The target is septum formation initiator from Streptomyces, and the sequence used may be one domain of it.

Target sequence: MAGIQIGLIAYTAQQAGTAARSGARAASLQESAQDGCVNAISDWLSVGCSAAEGAEEVTVTATVDIPSIVPGWDFGTAQKTATMPLDH

Starting binder, a nanobody, with residues numbered sequentially along each chain as shown: EVQLLESGGGLVQAGDSLRLSCAASGRTSSIVVMGWFRQAPGKEREFVAAILWAIGKTYYADSVKGRFTISRDNAKNTVYLQMNSLKPEDTAIYYCAALAGDGYVLLDRAEDYNYWGQGTQVTVSS

Computed backbone of the complex, before any changes:
């Protein structure tokens, strides 16, 4: 059980990074950051995305709930960011 | 839900420094960006500074660049605004603002922030 749970934490962190990069790319192209985040990762994971736009760049933060197979325990979320320059 | 509490305002003379604090409480793990806006009498609320919570990148209005510094303390869920070389033109109510949860924020657009403090008065006399 511990090895599987450690694997879920690592997998979720990898998925959060993928979501953030895809969301940031979408936002940089003036497309939906949320759609970019959601579409980039496994459907069974719960992801939230936020985008912060400055003058020359956009930064997307993807937050993914870490699945728990340990009853009564909460492992929180994995959070990753990605920054892309704004096109045009 | 996130609550924001500003402190540190006061009356100072031109050229003085002042440090504002904004403590966040509640569901602070969802905070994405925190920032400061100010509103002088008879004027609209204007952007002062913002910091991206996850990576610590900072942004400033041109009128305060080089004089003001925004910083954070993640352990205390607190953002600071160090204001140096204050001018009478800096006189305003300073508001702390945050985007928490999912969303899109243009960093200088007040309406994109979903949580606000009640403000702290800064008065700079000449």
């Amino acid at each position: 059980m511990a090895g599987i749970q450690i694997g879920l934490i690592a997998y979720t962190a990898q998925q959060a990074g993928t979501a953030a990069r895809s969301g940031a790319r979408a936002a940089s192209l003036q497309e939906s950051a949320q759609d970019g985040c959601v579409n980039a990762i496994s459907d069974w994971l719960s992801v939230g995305c936020s985008a912060a736009e400055g003058a020359e760049e956009v930064t997307v933060t993807a937050t993914v709930d870490i699945p728990s197979i340990v009853p009564g325990w909460d492992f929180g979320t994995a959070q990753k960011t990605a920054t892309m320059p704004l096109d045009h | 839900e996130v609550q924001l509490l500003e402190s540190g305002g006061g009356l100072v003379q031109a050229g003085d420094s002042l440090r504002l604090s904004c403590a966040a409480s509640g569901r602070t793990s969802s905070i994405v960006v925190m920032g400061w806006f100010r509103q002088a009498p008879g004027k609209e609320r204007e952007f002062v500074a913002a910091i991206l919570w996850a990576i610590g990148k900072t942004y400033y209005a041109d009128s305060v660049k080089g004089r003001f510094t925004i910083s954070r303390d993640n352990a205390k869920n607190t953002v600071y605004l160090q204001m140096n070389s204050l001018k009478p033109e800096d006189t305003a109510i300073y508001y702390c603002a945050a985007l928490a949860g999912d969303g899109y924020v243009l960093l200088d657009r007040a309406e994109d922030y979903n949580y606000w403090g009640q403000g702290t008065q800064v008065t700079v006399s000449s």

Every structure and every effect described here is computed, not measured: each outcome rests on how favorably a structure prediction model rates the interface.

The first variant carries a single swap, L106→K, in the binder's CDR3 loop. In the starting design, L106 lies against the target's E53, a strand residue with a negative charge. Leucine offers that neighbor only a greasy surface, while lysine brings a long chain with a positive charge at its end. Predicted binding is improved, and K106 is carried forward. The new side chain still lies against E53, so the position keeps its partner and changes its character. The likely reason is charge: a positive group suits an acidic neighbor better than a purely nonpolar one.

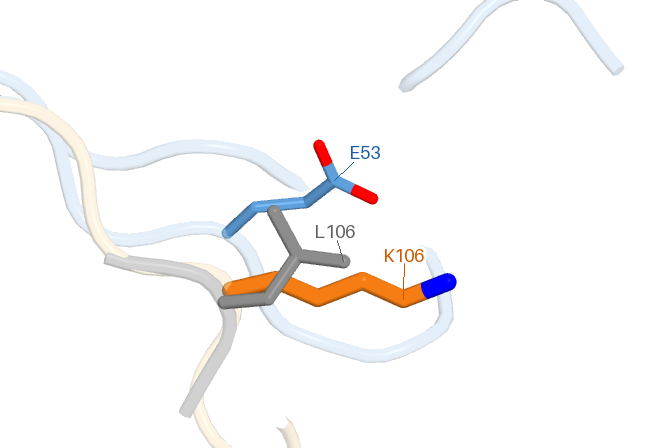
Close-up of L106→K beside the target's E53, with the old side chain in gray, the new one in orange and the target's residues in blue. Here and below, any dashes link polar atoms that lie close in one sampled model; some don't hold up in repeat predictions, and the text doesn't count them.

The next variant combines L52→I in CDR2 with V105→Y in CDR3. L52 packs against the target's T59. V105 pairs through its backbone with A51 and E53 of the target, while its small side chain rests on A52. The first swap only reshapes a nonpolar side chain; the second puts a large aromatic one in place of a small aliphatic one. Predicted affinity falls, and the incumbent stays as it was. I52 still meets T59, and Y105 keeps both backbone pairings but loses the packing on A52. G101 even gains a backbone hydrogen bond to S50. The lost A52 contact may be part of the cost, but the two swaps are not separated here, so neither can be blamed alone.

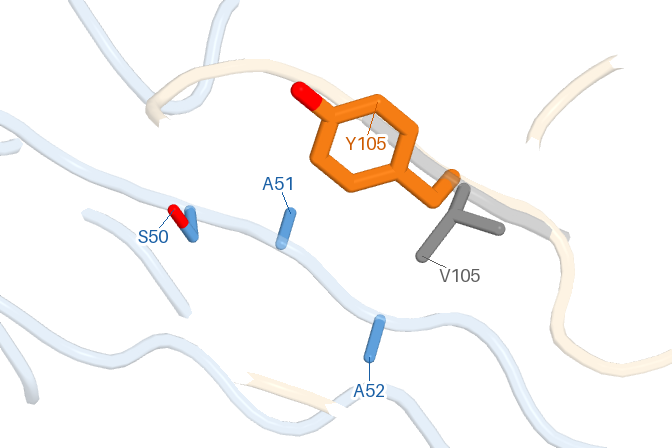
Close-up of V105→Y near the target's S50, A51 and A52.

Three swaps come together in the following variant: L52→G, K106→N and L107→R. In the incumbent, L52 packs on T59 and K106 lies along E53. L107, the next residue in CDR3, also packs on E53 and pairs with it through the backbone. The variant therefore removes one side chain entirely, trades a charged one for a shorter neutral one, and turns a nonpolar one into a long positive one. Predicted binding is greatly reduced, and the incumbent is kept. The model no longer places the binder with any confidence, so there are no new contacts to interpret. Glycine cannot supply the nonpolar contact that L52 made, which may contribute, but the three effects cannot be told apart.

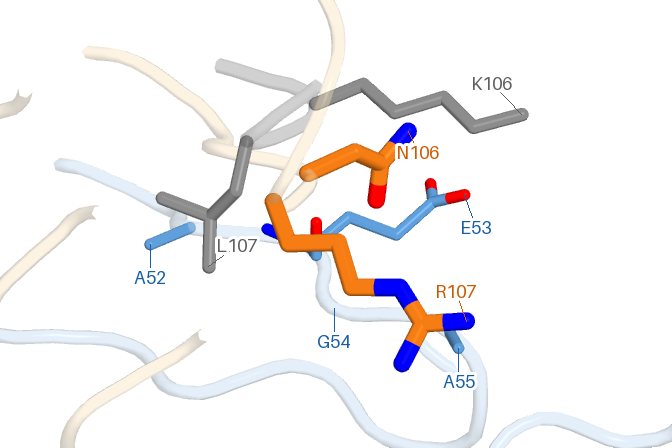
Close-up of K106→N and L107→R, with the variant laid onto the earlier design's pose, near the target's A52, E53, G54 and A55.

Position 106 now changes alone, K106→E. The lysine sits against E53 of the target, and glutamate is also charged, but with the opposite sign. Predicted affinity falls, and K106 remains in the incumbent. E106 still touches E53, which now places two negative charges close together. Repulsion between them is the probable cause. Since this is a lone swap, the effect belongs to position 106: contact with E53 is not enough when the charge is wrong.

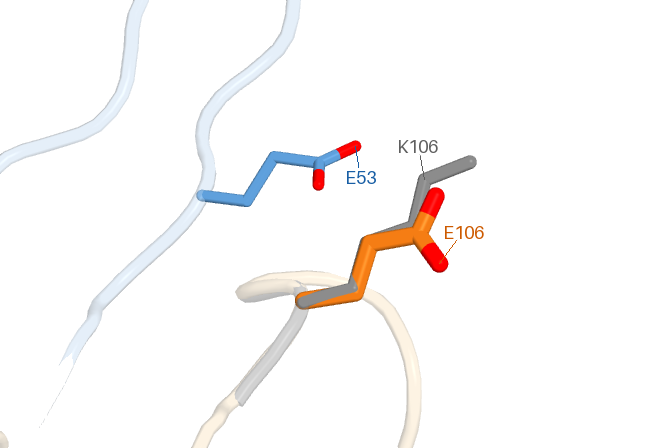
Close-up of K106→E beside the target's E53.

Another CDR3 variant brings G101→T, Y104→M and L107→F. G101 makes only slight contact with the target's S50. Y104 packs on A51 and E53 and hydrogen-bonds to E53, while L107 packs on E53 and pairs with its backbone. Predicted binding drops sharply, and the incumbent is unchanged. The predicted complex loses its definition, so the contacts cannot explain the result in detail. Methionine cannot replace the hydrogen bond from Y104, a plausible part of the loss, but the bulkier residues at 101 and 107 are equally open to suspicion.

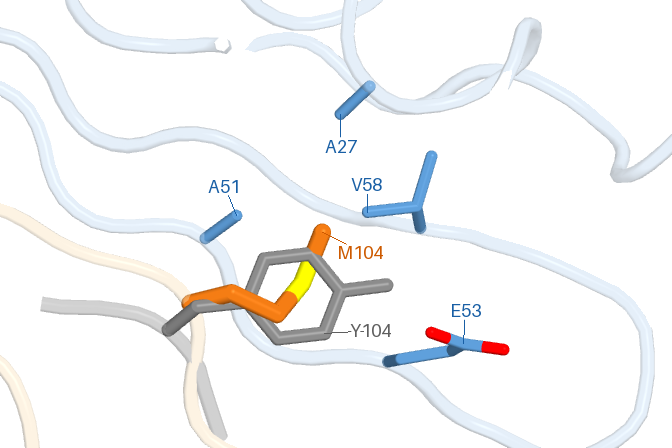
Close-up of Y104→M near the target's A27, A51, E53 and V58.

The next variant spans two loops: I55→N in CDR2, with D102→H and L107→N in CDR3. I55 packs on T81 of the target. D102 packs on G48 and C49 and hydrogen-bonds to the backbone of C49, and L107 holds its place on E53. Two nonpolar side chains become polar amides, and a small acid becomes a larger ring. Predicted affinity falls steeply, so none of the three is kept. Again the model gives no dependable placement from which to read contacts. Polar side chains at 55 and 107 probably pack less well where nonpolar ones sat, though D102→H may matter as much.

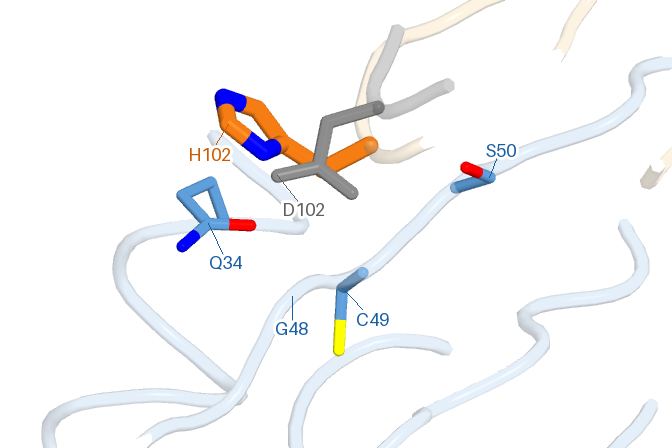
Close-up of D102→H near the target's Q34, G48, C49 and S50.

Two neighbors in CDR3 change next, Y104→N/V105→Y. Y104 packs on A51 and E53 and hydrogen-bonds to E53; V105 pairs through its backbone with A51 and E53 and packs on A52. One swap takes away an aromatic ring, and the other adds one right beside it. Predicted binding is greatly improved, and both swaps enter the incumbent. N104 gives up E53 but hydrogen-bonds to the backbone of E31 and A33 while packing on A51. Y105 retains its backbone pairing, and G101 gains a backbone hydrogen bond to S50. An amide suits exposed backbone groups, which may explain much of the gain, but this variant alone cannot divide the credit between the two positions.

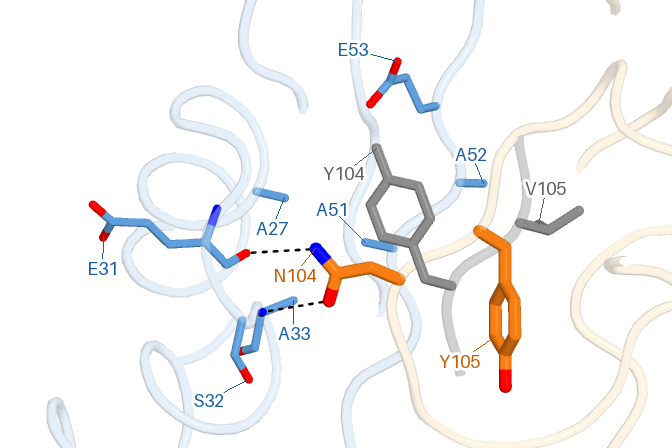
Close-up of Y104→N and V105→Y near the target's A27, E31, S32, A33, A51, A52 and E53.

In CDR2, Y59→F is a lone swap that removes just a hydroxyl group. Y59 packs on the target's G54 and hydrogen-bonds to E57. Predicted affinity stays about the same, and the incumbent keeps its tyrosine. F59 still packs on G54, but the hydrogen bond to E57 is gone. The inference is that this bond adds little in the model, and that the aromatic ring is what the position mainly supplies.

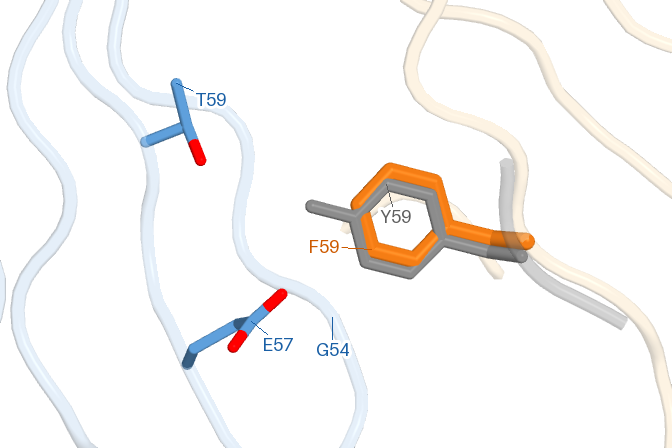
Close-up of Y59→F near the target's G54, E57 and T59.

The following variant touches three loops with V32→T, L52→I and D102→N. V32, in CDR1, packs on S50; L52 packs on T59; D102 packs on G48 and C49, its earlier hydrogen bond to C49 being absent from the current model. L52→I has appeared before, in other company. Predicted binding is improved, and all three swaps are carried forward. T32 hydrogen-bonds to S50 and packs on S50 and T61. I52 keeps T59, and N102 packs as before while hydrogen-bonding to the backbone of C49. Threonine and asparagine add polar partners where the target has polar groups to meet, a likely source of the gain, though no single swap can claim it.

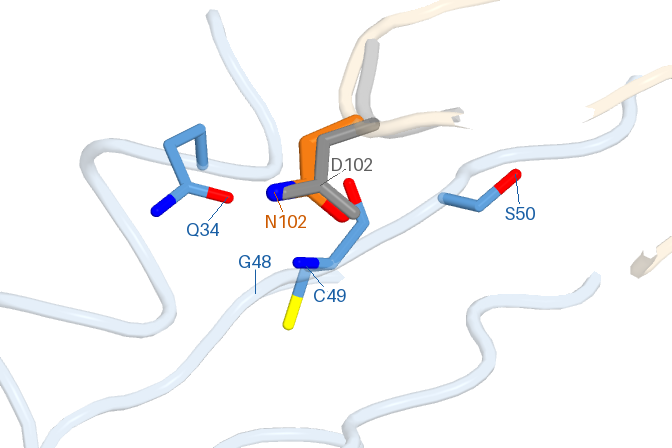
Close-up of D102→N near the target's Q34, G48, C49 and S50.

One swap, N104→Y, now restores the starting residue at position 104 while everything else in the incumbent stays. N104 hydrogen-bonds to the backbone of E31 and A33. Predicted affinity falls steeply, and N104 is retained. Y104 packs on A27, A51 and E53 and hydrogen-bonds to E53, so it is hardly short of contacts. What it lacks is the pair of bonds to the backbone of E31 and A33, which apparently count for more than the added packing. Here the effect is isolated: in this setting, asparagine itself is strongly favored over tyrosine.

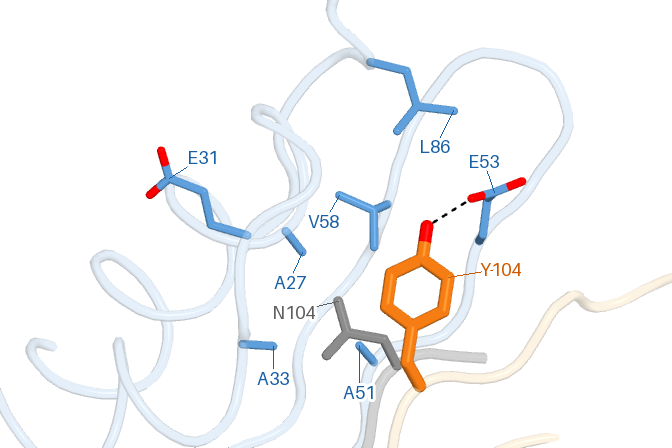
Close-up of N104→Y near the target's A27, E31, A33, A51, E53, V58 and L86.

At the neighboring position, Y105→F removes another hydroxyl. Y105 is listed only with its backbone pairing to A51 and E53. Predicted binding is essentially unchanged, and Y105 stays. F105 makes the same backbone pairings. The hydroxyl therefore seems dispensable, as the contacts would suggest.

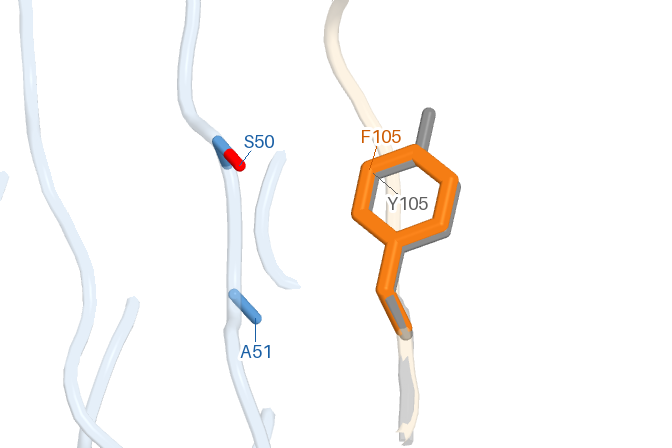
Close-up of Y105→F near the target's S50 and A51.

The same residue changes again, this time Y105→Q, which removes the ring and puts a flexible amide in its place. The backbone pairing to A51 and E53 is again the contact at stake. Predicted affinity falls, and the incumbent holds. Q105 keeps the pairing and even gains a side-chain hydrogen bond to S50, while T32 loses its packing on T61. Since phenylalanine does as well as tyrosine, the missing aromatic ring is the likelier cause, and the new hydrogen bond does not make up for it.

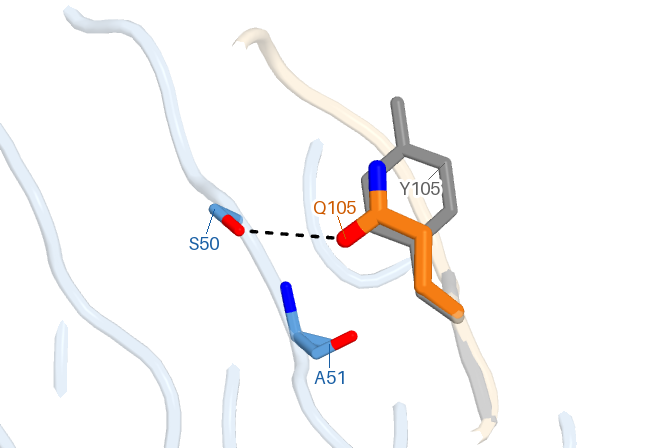
Close-up of Y105→Q near the target's S50 and A51.

Two glycines of CDR3 change together in G101→P/G103→H. G101 makes a backbone hydrogen bond to S50, and G103 pairs through its backbone with C49 and A51. Neither has a side chain to offer, so their whole contribution comes from the backbone. Predicted binding is greatly reduced, and both glycines are kept. The modelled interface becomes too uncertain to describe. Both replacements are larger, and proline is also rigid, so they may disturb the close backbone contact, but which does more harm is unknown.

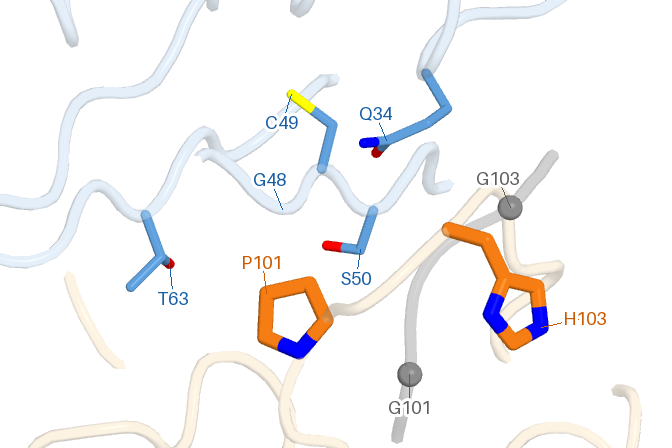
Close-up of G101→P and G103→H near the target's Q34, G48, C49, S50 and T63.

The next variant swaps S29→Y and T32→I in CDR1 and Y105→I in CDR3. S29 has no steady contact with the target. T32 hydrogen-bonds to S50 and packs on S50 and T61, and Y105 pairs with A51 and E53. Predicted affinity drops by a wide margin, and the incumbent stands. Some contacts are gained: I105 and I52 pack on A52, and N104 hydrogen-bonds to the backbone of A51. Others go: I32 packs only on S50, N102 loses C49 altogether, and G103 loses its pairing with C49. Isoleucine cannot make the hydrogen bond that T32 gave to S50, a probable part of the cost, but the three swaps remain tangled.

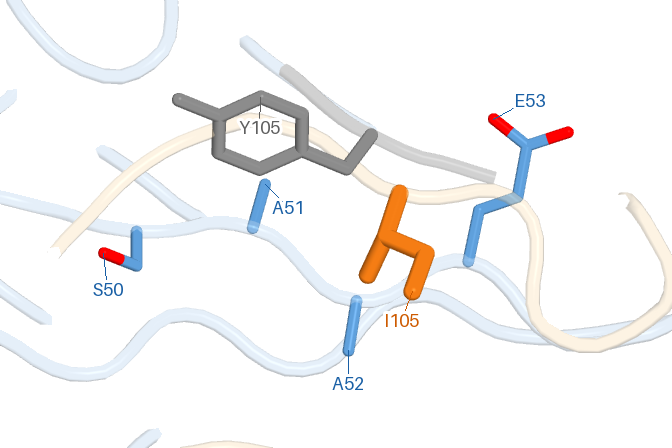
Close-up of Y105→I near the target's S50, A51, A52 and E53.

CDR3 takes three swaps at once in N102→I/G103→V/Y105→F. N102 packs on G48 and C49 and hydrogen-bonds to the backbone of C49; G103 pairs with C49 and A51, and Y105 with A51 and E53. Predicted binding is far weaker, and nothing is carried forward. No trustworthy set of contacts emerges. Because Y105→F alone changes almost nothing, suspicion falls on the other two: isoleucine cannot replace the hydrogen bond from N102, and valine adds bulk at a glycine. Their shares cannot be separated.

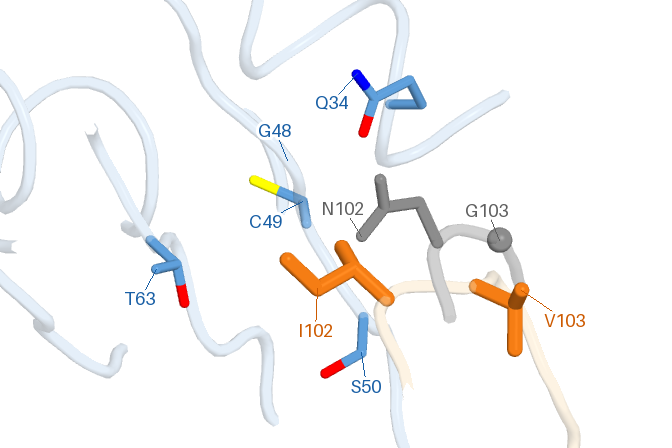
Close-up of N102→I and G103→V near the target's Q34, G48, C49, S50 and T63.

A further variant joins A54→K in CDR2 with N104→M in CDR3. A54 makes only slight contact with Q79 and T81, while N104 hydrogen-bonds to the backbone of E31 and A33. Predicted affinity falls heavily, and the incumbent remains. K54 packs on Q79 and T81, Y59 gains packing on E57, and M104 packs on A27, E31, S32, A33 and A51. Contact is plentiful, but nonpolar methionine cannot supply the hydrogen bonds N104 made. That fits the result of N104→Y, although the part played by A54→K stays open.

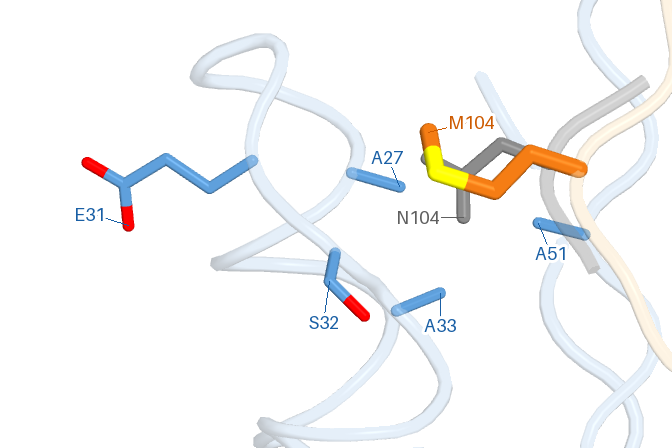
Close-up of N104→M near the target's A27, E31, S32, A33 and A51.

The best design overall is therefore the incumbent set by V32→T/L52→I/D102→N, which also carries L106→K, Y104→N and V105→Y. Its predicted binding is far better than that of the starting design, and its modelled interface is confident.

Final binder sequence: EVQLLESGGGLVQAGDSLRLSCAASGRTSSITVMGWFRQAPGKEREFVAAIIWAIGKTYYADSVKGRFTISRDNAKNTVYLQMNSLKPEDTAIYYCAALAGNGNYKLDRAEDYNYWGQGTQVTVSS

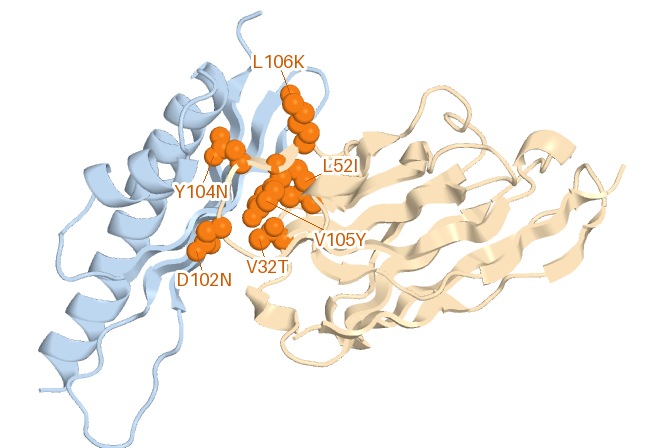
The whole final complex, with the target in pale blue, the binder in pale orange and the side chains that differ from the start as orange spheres.

What this target wants, as far as the predictions show, is a CDR3 that runs along its strand from G48 to E53, with CDR1 and CDR2 supporting it. The clearest preference is at position 104: a small polar asparagine that reaches the backbone of E31 and A33. Tyrosine there is much worse on its own, and methionine fares badly in company, even though both make ample contact. Position 106 favors a positive charge facing E53; leucine is weaker, and glutamate is worse than lysine. Position 105 favors an aromatic ring, with or without its hydroxyl, over glutamine.

Other preferences are less certain because the swaps came in groups. Glycine at 101 and 103 is the safer choice, since every variant with a larger residue there does far worse. Leucine at 107 and isoleucine at 55 look worth keeping for the same reason. Threonine at 32, isoleucine at 52 and asparagine at 102 arrive together in an improved design, so their separate worth is unknown. At 59, tyrosine and phenylalanine serve equally well. K57, which forms a salt bridge with E57, never changes, so its importance is only inferred from its charge.

The predictions advise against negative charge near E53, bulk at the CDR3 glycines, and trading the hydrogen bonds of N104 for greater packing. More contact is not, by itself, a better interface.